Biochemist: The target is an endonuclease from Bacteroidota, perhaps one domain of it. Its sequence: MDIFVYILFSIKDDDRFEFGFASDLETRIKAHNQGLSPLTKNFRPWKLFATKKVETRSQAAIMVKDLRRMKSKDGMVIYMLQNDFVVSKE
The binder is a nanobody of 118 residues. Its starting sequence: EVQLQESGGGLVQAGGSLRLSCAASGSTSDINVMGWYRQAPGKQREVVAVIIRGTIIFYVDSVKGRFTISRDNAKNTVYLQMNSLKPEDTAVYYCNVRSLGDGYTEEWGKGTLVTVSS
Where on the target are we looking?

Structural biologist: At the helix from Lys73 to Gln82 and the loop after it, Phe85 to Glu90. Val77, Ile78 and Leu81 offer greasy surface, Asp74 and Glu90 carry negative charge, and the loop exposes backbone. Residue numbers simply count along each chain, not by an antibody scheme. All effects on binding described here, like the structures, come from a prediction model; none was measured in a laboratory. For the starting design, the model gives no dependable pose.

Biochemist: Start with Ile57 to Arg, in CDR2 of the binder. What does it do?

Structural biologist: This variant is superior by the score, so it becomes the template. Ile57 has no reliable contacts to compare, because the starting pose is uncertain, and Arg57 itself has no lasting contact with the target. The contacts therefore don't explain the gain.

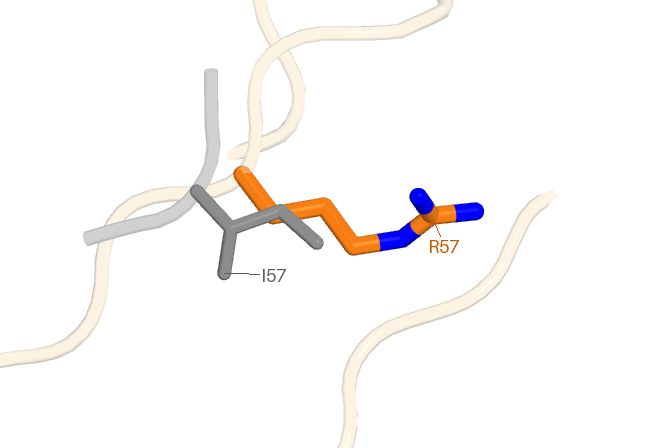
Ile57 to Arg in close-up, with the old side chain gray and the new one orange; no target residue, which would be blue, is close enough to be drawn. Only one of the repeated predictions is pictured each time, with dashes for its possible hydrogen bonds; the text follows the consensus of the predictions, so the two can differ.

Biochemist: With Arg57 in place, consider Arg53 to Tyr, also in CDR2.

Structural biologist: Predicted affinity is far lower, and the template stays. There, binder Arg53 packs against target Phe49, Val87 and Glu90, and hydrogen-bonds to Ser88 and the backbone of Glu90. The Tyr53 variant has no trustworthy pose. Tyrosine can still hydrogen-bond, but it lacks the positive charge that probably suits the neighborhood of Glu90.

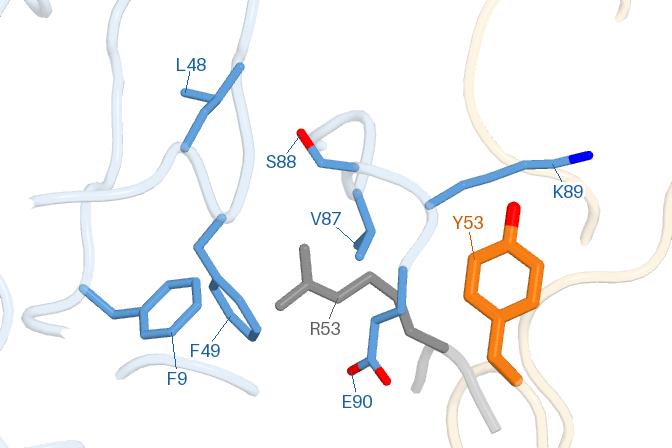
Arg53 to Tyr, with target residues Phe49, Val87, Ser88 and Glu90 among those drawn.

Biochemist: Next is Phe58 to His, at the far end of CDR2.

Structural biologist: It is a much poorer predicted binder, so Phe58 is kept. In the template, Phe58 lies against Asp74, Val77 and Ile78 on the target helix. With His58 the model can't place the binder confidently. Histidine is more polar than phenylalanine, which may suit the greasy part of this surface less, though that alone hardly accounts for so large a drop.

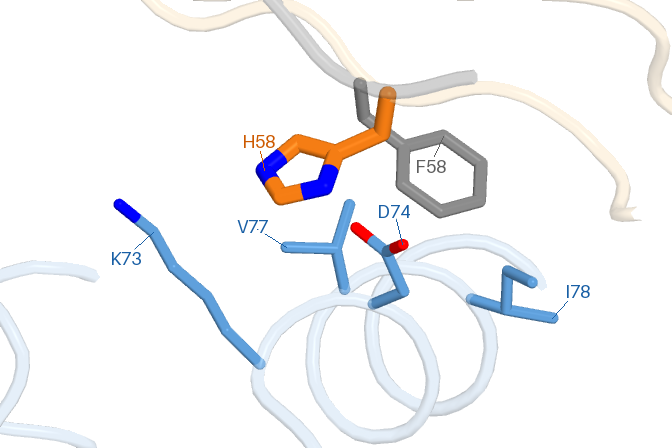
Phe58 to His, shown with target residues Lys73, Asp74, Val77 and Ile78.

Biochemist: Moving to CDR3, what about Arg98 to Lys? The positive charge remains.

Structural biologist: The mutation is predicted to diminish binding, and Arg98 stays. The side chain of Arg98 hydrogen-bonds to the backbone of target Leu81 and packs against that residue; Lys98 only grazes it. Elsewhere, Arg53 loses its hydrogen bond to Ser88. Lysine has fewer hydrogen-bonding groups than arginine, so charge alone is probably not enough here.

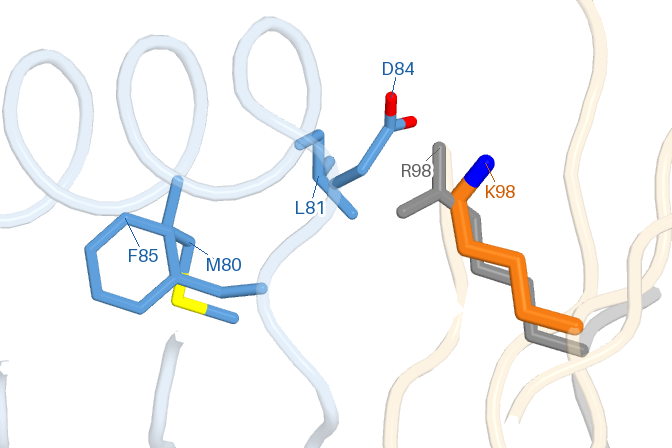
Arg98 to Lys, with target residues Met80, Leu81, Asp84 and Phe85 drawn.

Biochemist: Back to position 53, this time Arg53 to Asn: smaller, still polar, uncharged.

Structural biologist: By the score it is inferior, though not as severely as the tyrosine variant. The template is unchanged. Of Arg53's contacts with Phe49, Val87, Ser88 and Glu90, Asn53 keeps only packing against Glu90. The side chain is likely too short to replace arginine's reach, and it has no charge.

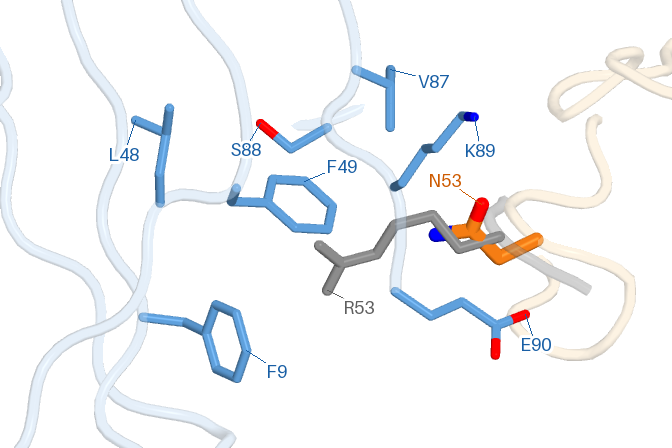
Arg53 to Asn, with target residues Phe49, Val87, Ser88 and Glu90 among those drawn.

Biochemist: Tyr104 to Arg, in CDR3?

Structural biologist: Predicted affinity is lower, and Tyr104 remains. Its ring packs against target Val86 in the template, whereas the Arg104 variant yields no reliable pose. Exchanging an aromatic ring for a charged chain probably suits a greasy valine less well.

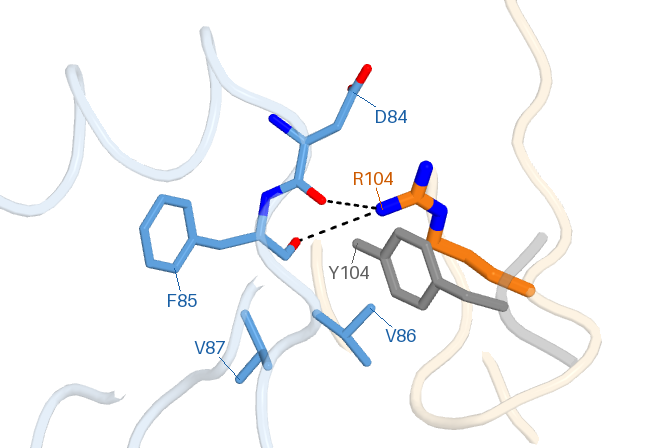
Tyr104 to Arg, alongside target residues Asp84, Phe85, Val86 and Val87.

Biochemist: Ile52 to Tyr, in CDR2, puts a ring where there is a compact greasy side chain.

Structural biologist: That variant is far inferior by the score, so Ile52 is retained. Ile52 packs among target Phe49, Val77 and Val87. Once tyrosine replaces it, the predicted pose is no longer dependable. The likeliest reason is size: the larger side chain may not fit the same space.

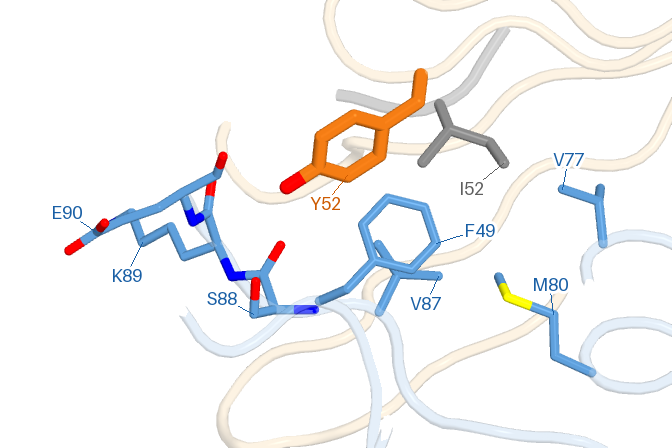
Ile52 to Tyr, the variant laid onto the template's pose, with target residues Phe49, Val77 and Val87 among those drawn.

Biochemist: Tyr104 to Phe is a subtler mutation, removing only a hydroxyl.

Structural biologist: It is still a poorer predicted binder, and the template keeps Tyr104. Phe104 packs against target Asp84 instead of Val86. Leu100 picks up packing on Val86, but Arg53 loses its hydrogen bond to Ser88. A greasy ring beside an acidic residue is a doubtful exchange, which may be part of the reason.

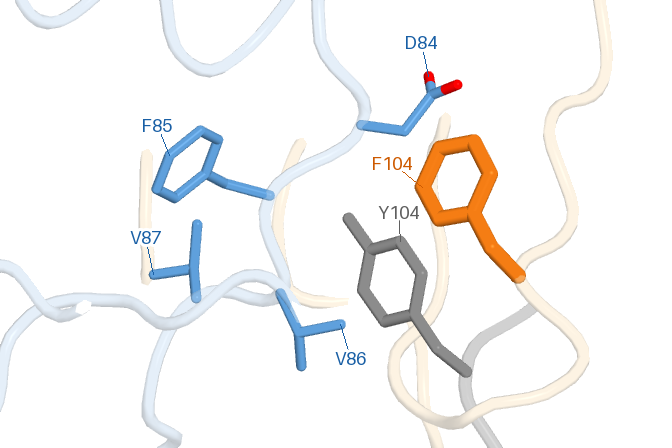
Tyr104 to Phe, with target residues Asp84, Phe85, Val86 and Val87 drawn.

Biochemist: And Ile52 to Phe, a ring without the hydroxyl?

Structural biologist: Predicted binding falls sharply, and Ile52 stays. Its packing on Phe49, Val77 and Val87 has no confident counterpart in the variant. Phenylalanine is as greasy as isoleucine, so bulk or shape, rather than polarity, is the likelier problem, in line with the tyrosine result.

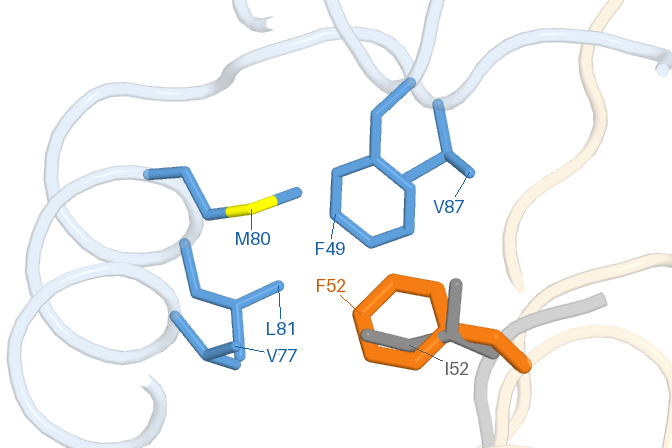
Ile52 to Phe, shown with target residues Phe49, Val77, Met80, Leu81 and Val87.

Biochemist: In CDR1, take Asn32 to Phe.

Structural biologist: The score puts it far below the template, which is kept. The Asn32 side chain hydrogen-bonds to the backbone of target Val87 and Ser88; the Phe32 variant has no reliable pose. A large greasy ring is probably a poor substitute for a small polar side chain beside exposed backbone.

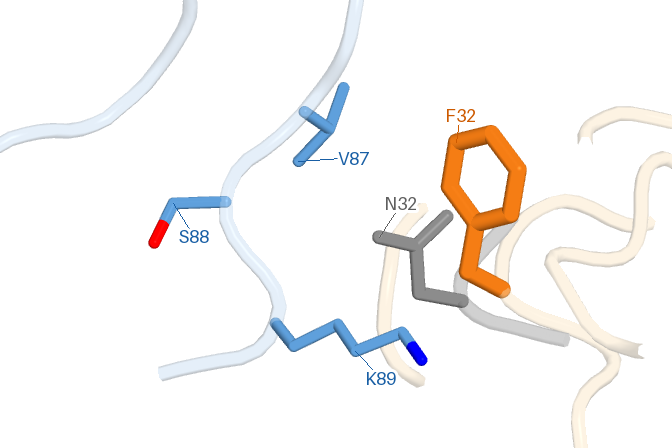
Asn32 to Phe, with target residues Val87, Ser88 and Lys89 drawn.

Biochemist: Arg98 to Trp tests a bulky aromatic in CDR3.

Structural biologist: It is predicted to diminish binding severely, more than lysine does there. Arg98 remains, with its packing on Leu81 and its hydrogen bond to that residue's backbone. No credible pose emerges for Trp98. Tryptophan brings bulk and gives up the charge, and either could be at fault.

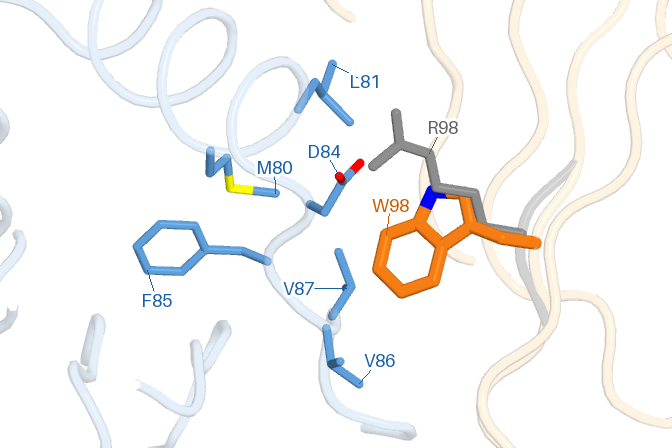
Arg98 to Trp, the variant laid onto the template's pose, with target residues Leu81, Asp84 and Phe85 among those drawn.

Biochemist: Arg53 to Phe, then, at the position already tried with tyrosine and asparagine.

Structural biologist: Predicted affinity is again far lower, and Arg53 is kept. The template's contacts with Phe49, Val87, Ser88 and Glu90 give way to an unreliable pose. Phenylalanine offers neither charge nor hydrogen bonds, both of which arginine uses here.

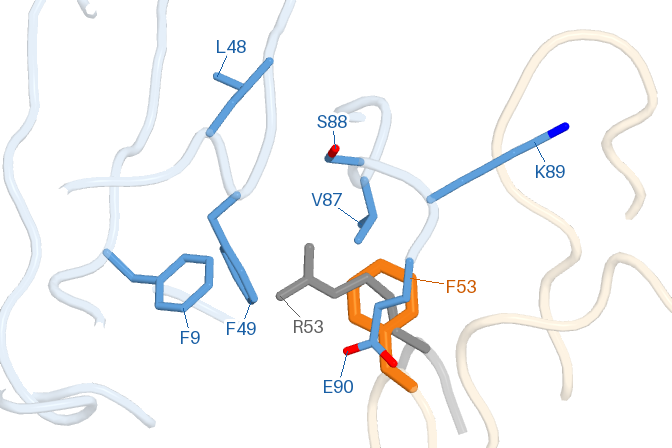
Arg53 to Phe, with target residues Phe49, Val87, Ser88 and Glu90 among those drawn.

Biochemist: Ile56 to Gln, in CDR2, swaps a greasy side chain for a polar one.

Structural biologist: This one is a better predicted binder, so the template now carries Gln56 and Arg57. Ile56 packs on target Phe49, while Gln56 makes only slight contact with Lys73. Other contacts shift: Val47 gains packing on Ile78 and Gln82, and Arg53 gains a hydrogen bond to the Ser88 backbone. In return, Ile52 leaves Phe49, Arg53 leaves Val87 and Phe58 leaves Ile78. The gain may come from this rearrangement rather than from glutamine's own contact.

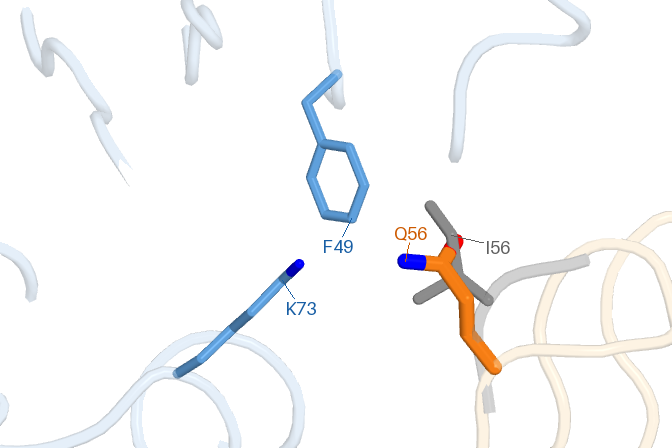
Ile56 to Gln, with target residues Phe49 and Lys73 drawn.

Biochemist: Does Arg53 to Asn behave differently on this new template?

Structural biologist: It remains inferior by the score, so Arg53 stays. Asn53 keeps the hydrogen bond to the Ser88 backbone and the packing on Glu90, but not the salt bridge Arg53 makes with Glu90. Asn32 also loses its hydrogen bond to the Ser88 backbone, and Leu100 its packing on Val86. The missing charge plausibly matters.

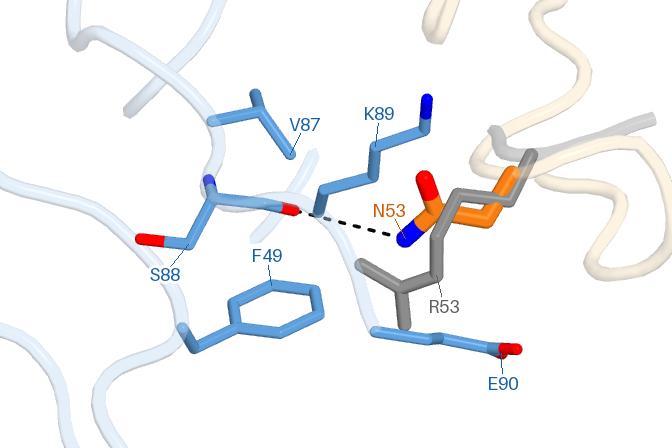
Arg53 to Asn on the template with Gln56, alongside target residues Phe49, Val87, Ser88, Lys89 and Glu90.

Biochemist: Asn32 to Lys, in CDR1, gives a longer, charged side chain.

Structural biologist: The mutation is predicted to boost binding, and Lys32 joins Gln56 and Arg57 in the template. Yet Asn32's hydrogen bonds to the Val87 and Ser88 backbone disappear, and Lys32 holds no steady contact of its own. Arg53 now hydrogen-bonds to the Lys89 backbone but no longer packs on Glu90; Val60 reaches Ile78; Leu100 moves from Val86 to Val87; and Arg98 loses its bond to the Leu81 backbone. This mixed exchange doesn't clearly explain the gain.

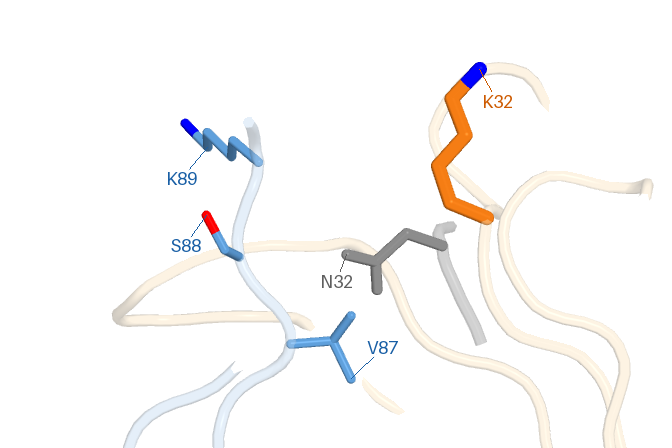
Asn32 to Lys, with target residues Val87, Ser88 and Lys89 drawn.

Biochemist: Phe58 to His again, now on the template with Lys32?

Structural biologist: Predicted affinity is about the same, so the template stays as it is. His58 keeps the packing on target Lys73, Asp74 and Val77 and adds a hydrogen bond to Asp74, while the backbone of neighboring Tyr59 loses its own bond to Asp74. Those changes may offset each other. The earlier large drop evidently depended on the surrounding design.

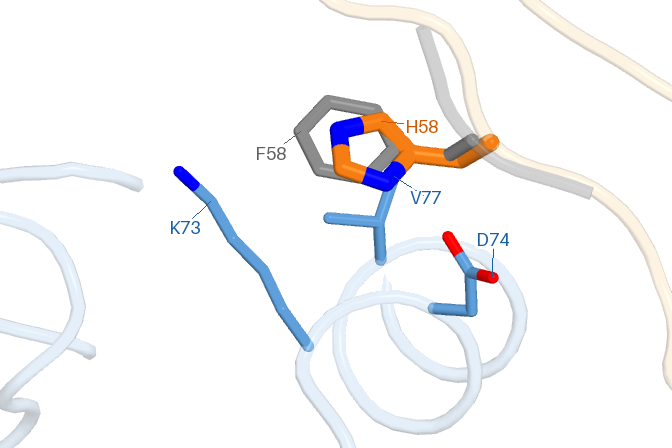
Phe58 to His on the template with Lys32, with target residues Lys73, Asp74 and Val77 drawn.

Biochemist: Leu100 to Gly, in CDR3, removes the side chain altogether.

Structural biologist: That makes a poorer predicted binder, and Leu100 is kept. Leu100 packs on target Val87 and Lys89; Gly100 merely skims the loop. Val33 gains packing on Leu81, Arg53 on Glu90, and Arg98 regains its bond to the Leu81 backbone, but Val60 leaves Ile78. The gains apparently don't make up for the lost greasy side chain.

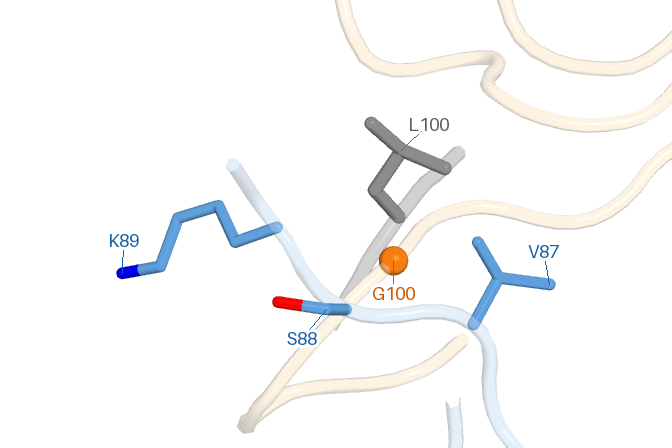
Leu100 to Gly, shown with target residues Val87, Ser88 and Lys89.

Biochemist: Which design ends up best overall?

Structural biologist: The template with Lys32, Gln56 and Arg57, which by the score is far superior to the starting design and has a confident predicted interface. Its sequence: EVQLQESGGGLVQAGGSLRLSCAASGSTSDIKVMGWYRQAPGKQREVVAVIIRGTQRFYVDSVKGRFTISRDNAKNTVYLQMNSLKPEDTAVYYCNVRSLGDGYTEEWGKGTLVTVSS

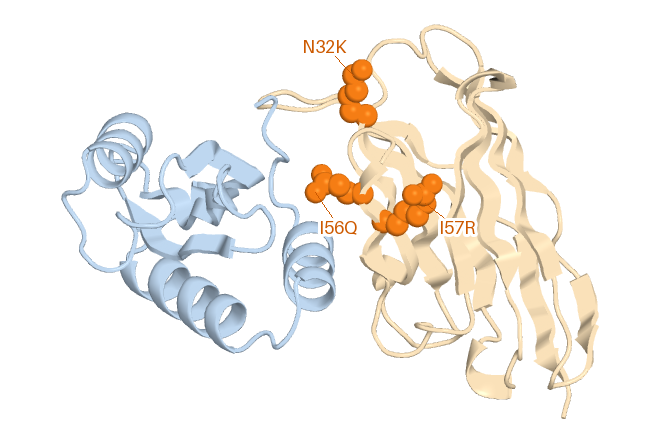
The whole final complex, target pale blue and binder pale orange, with the changed side chains Lys32, Gln56 and Arg57 as orange spheres.

Biochemist: So what does this target want from a binder?

Structural biologist: The predictions favor greasy packing on the helix, with Val47, Val50, Phe58 and Val60 covering Val77, Ile78 and Leu81. Position 58 tolerates histidine in the final setting, though not in the earlier one. Position 52 favors compact isoleucine over aromatic rings.

Along the loop, position 53 favors arginine: long, charged and able to hydrogen-bond to backbone. Asparagine costs something there, and aromatics cost far more. Arginine is also preferred at 98, over lysine and especially tryptophan. Leu100 supplies greasy contact with Val87, and Tyr104 packs on Val86 better than the arginine or phenylalanine tried. Lys64 adds a salt bridge to Asp74, though no mutation tests it.

At 32, 56 and 57, polar or charged side chains score better than the residues they replace, despite little direct contact, so the reason remains open. What to avoid, on these predictions, is a bulky aromatic at 32, 52, 53 or 98, or the loss of the greasy side chain at 100.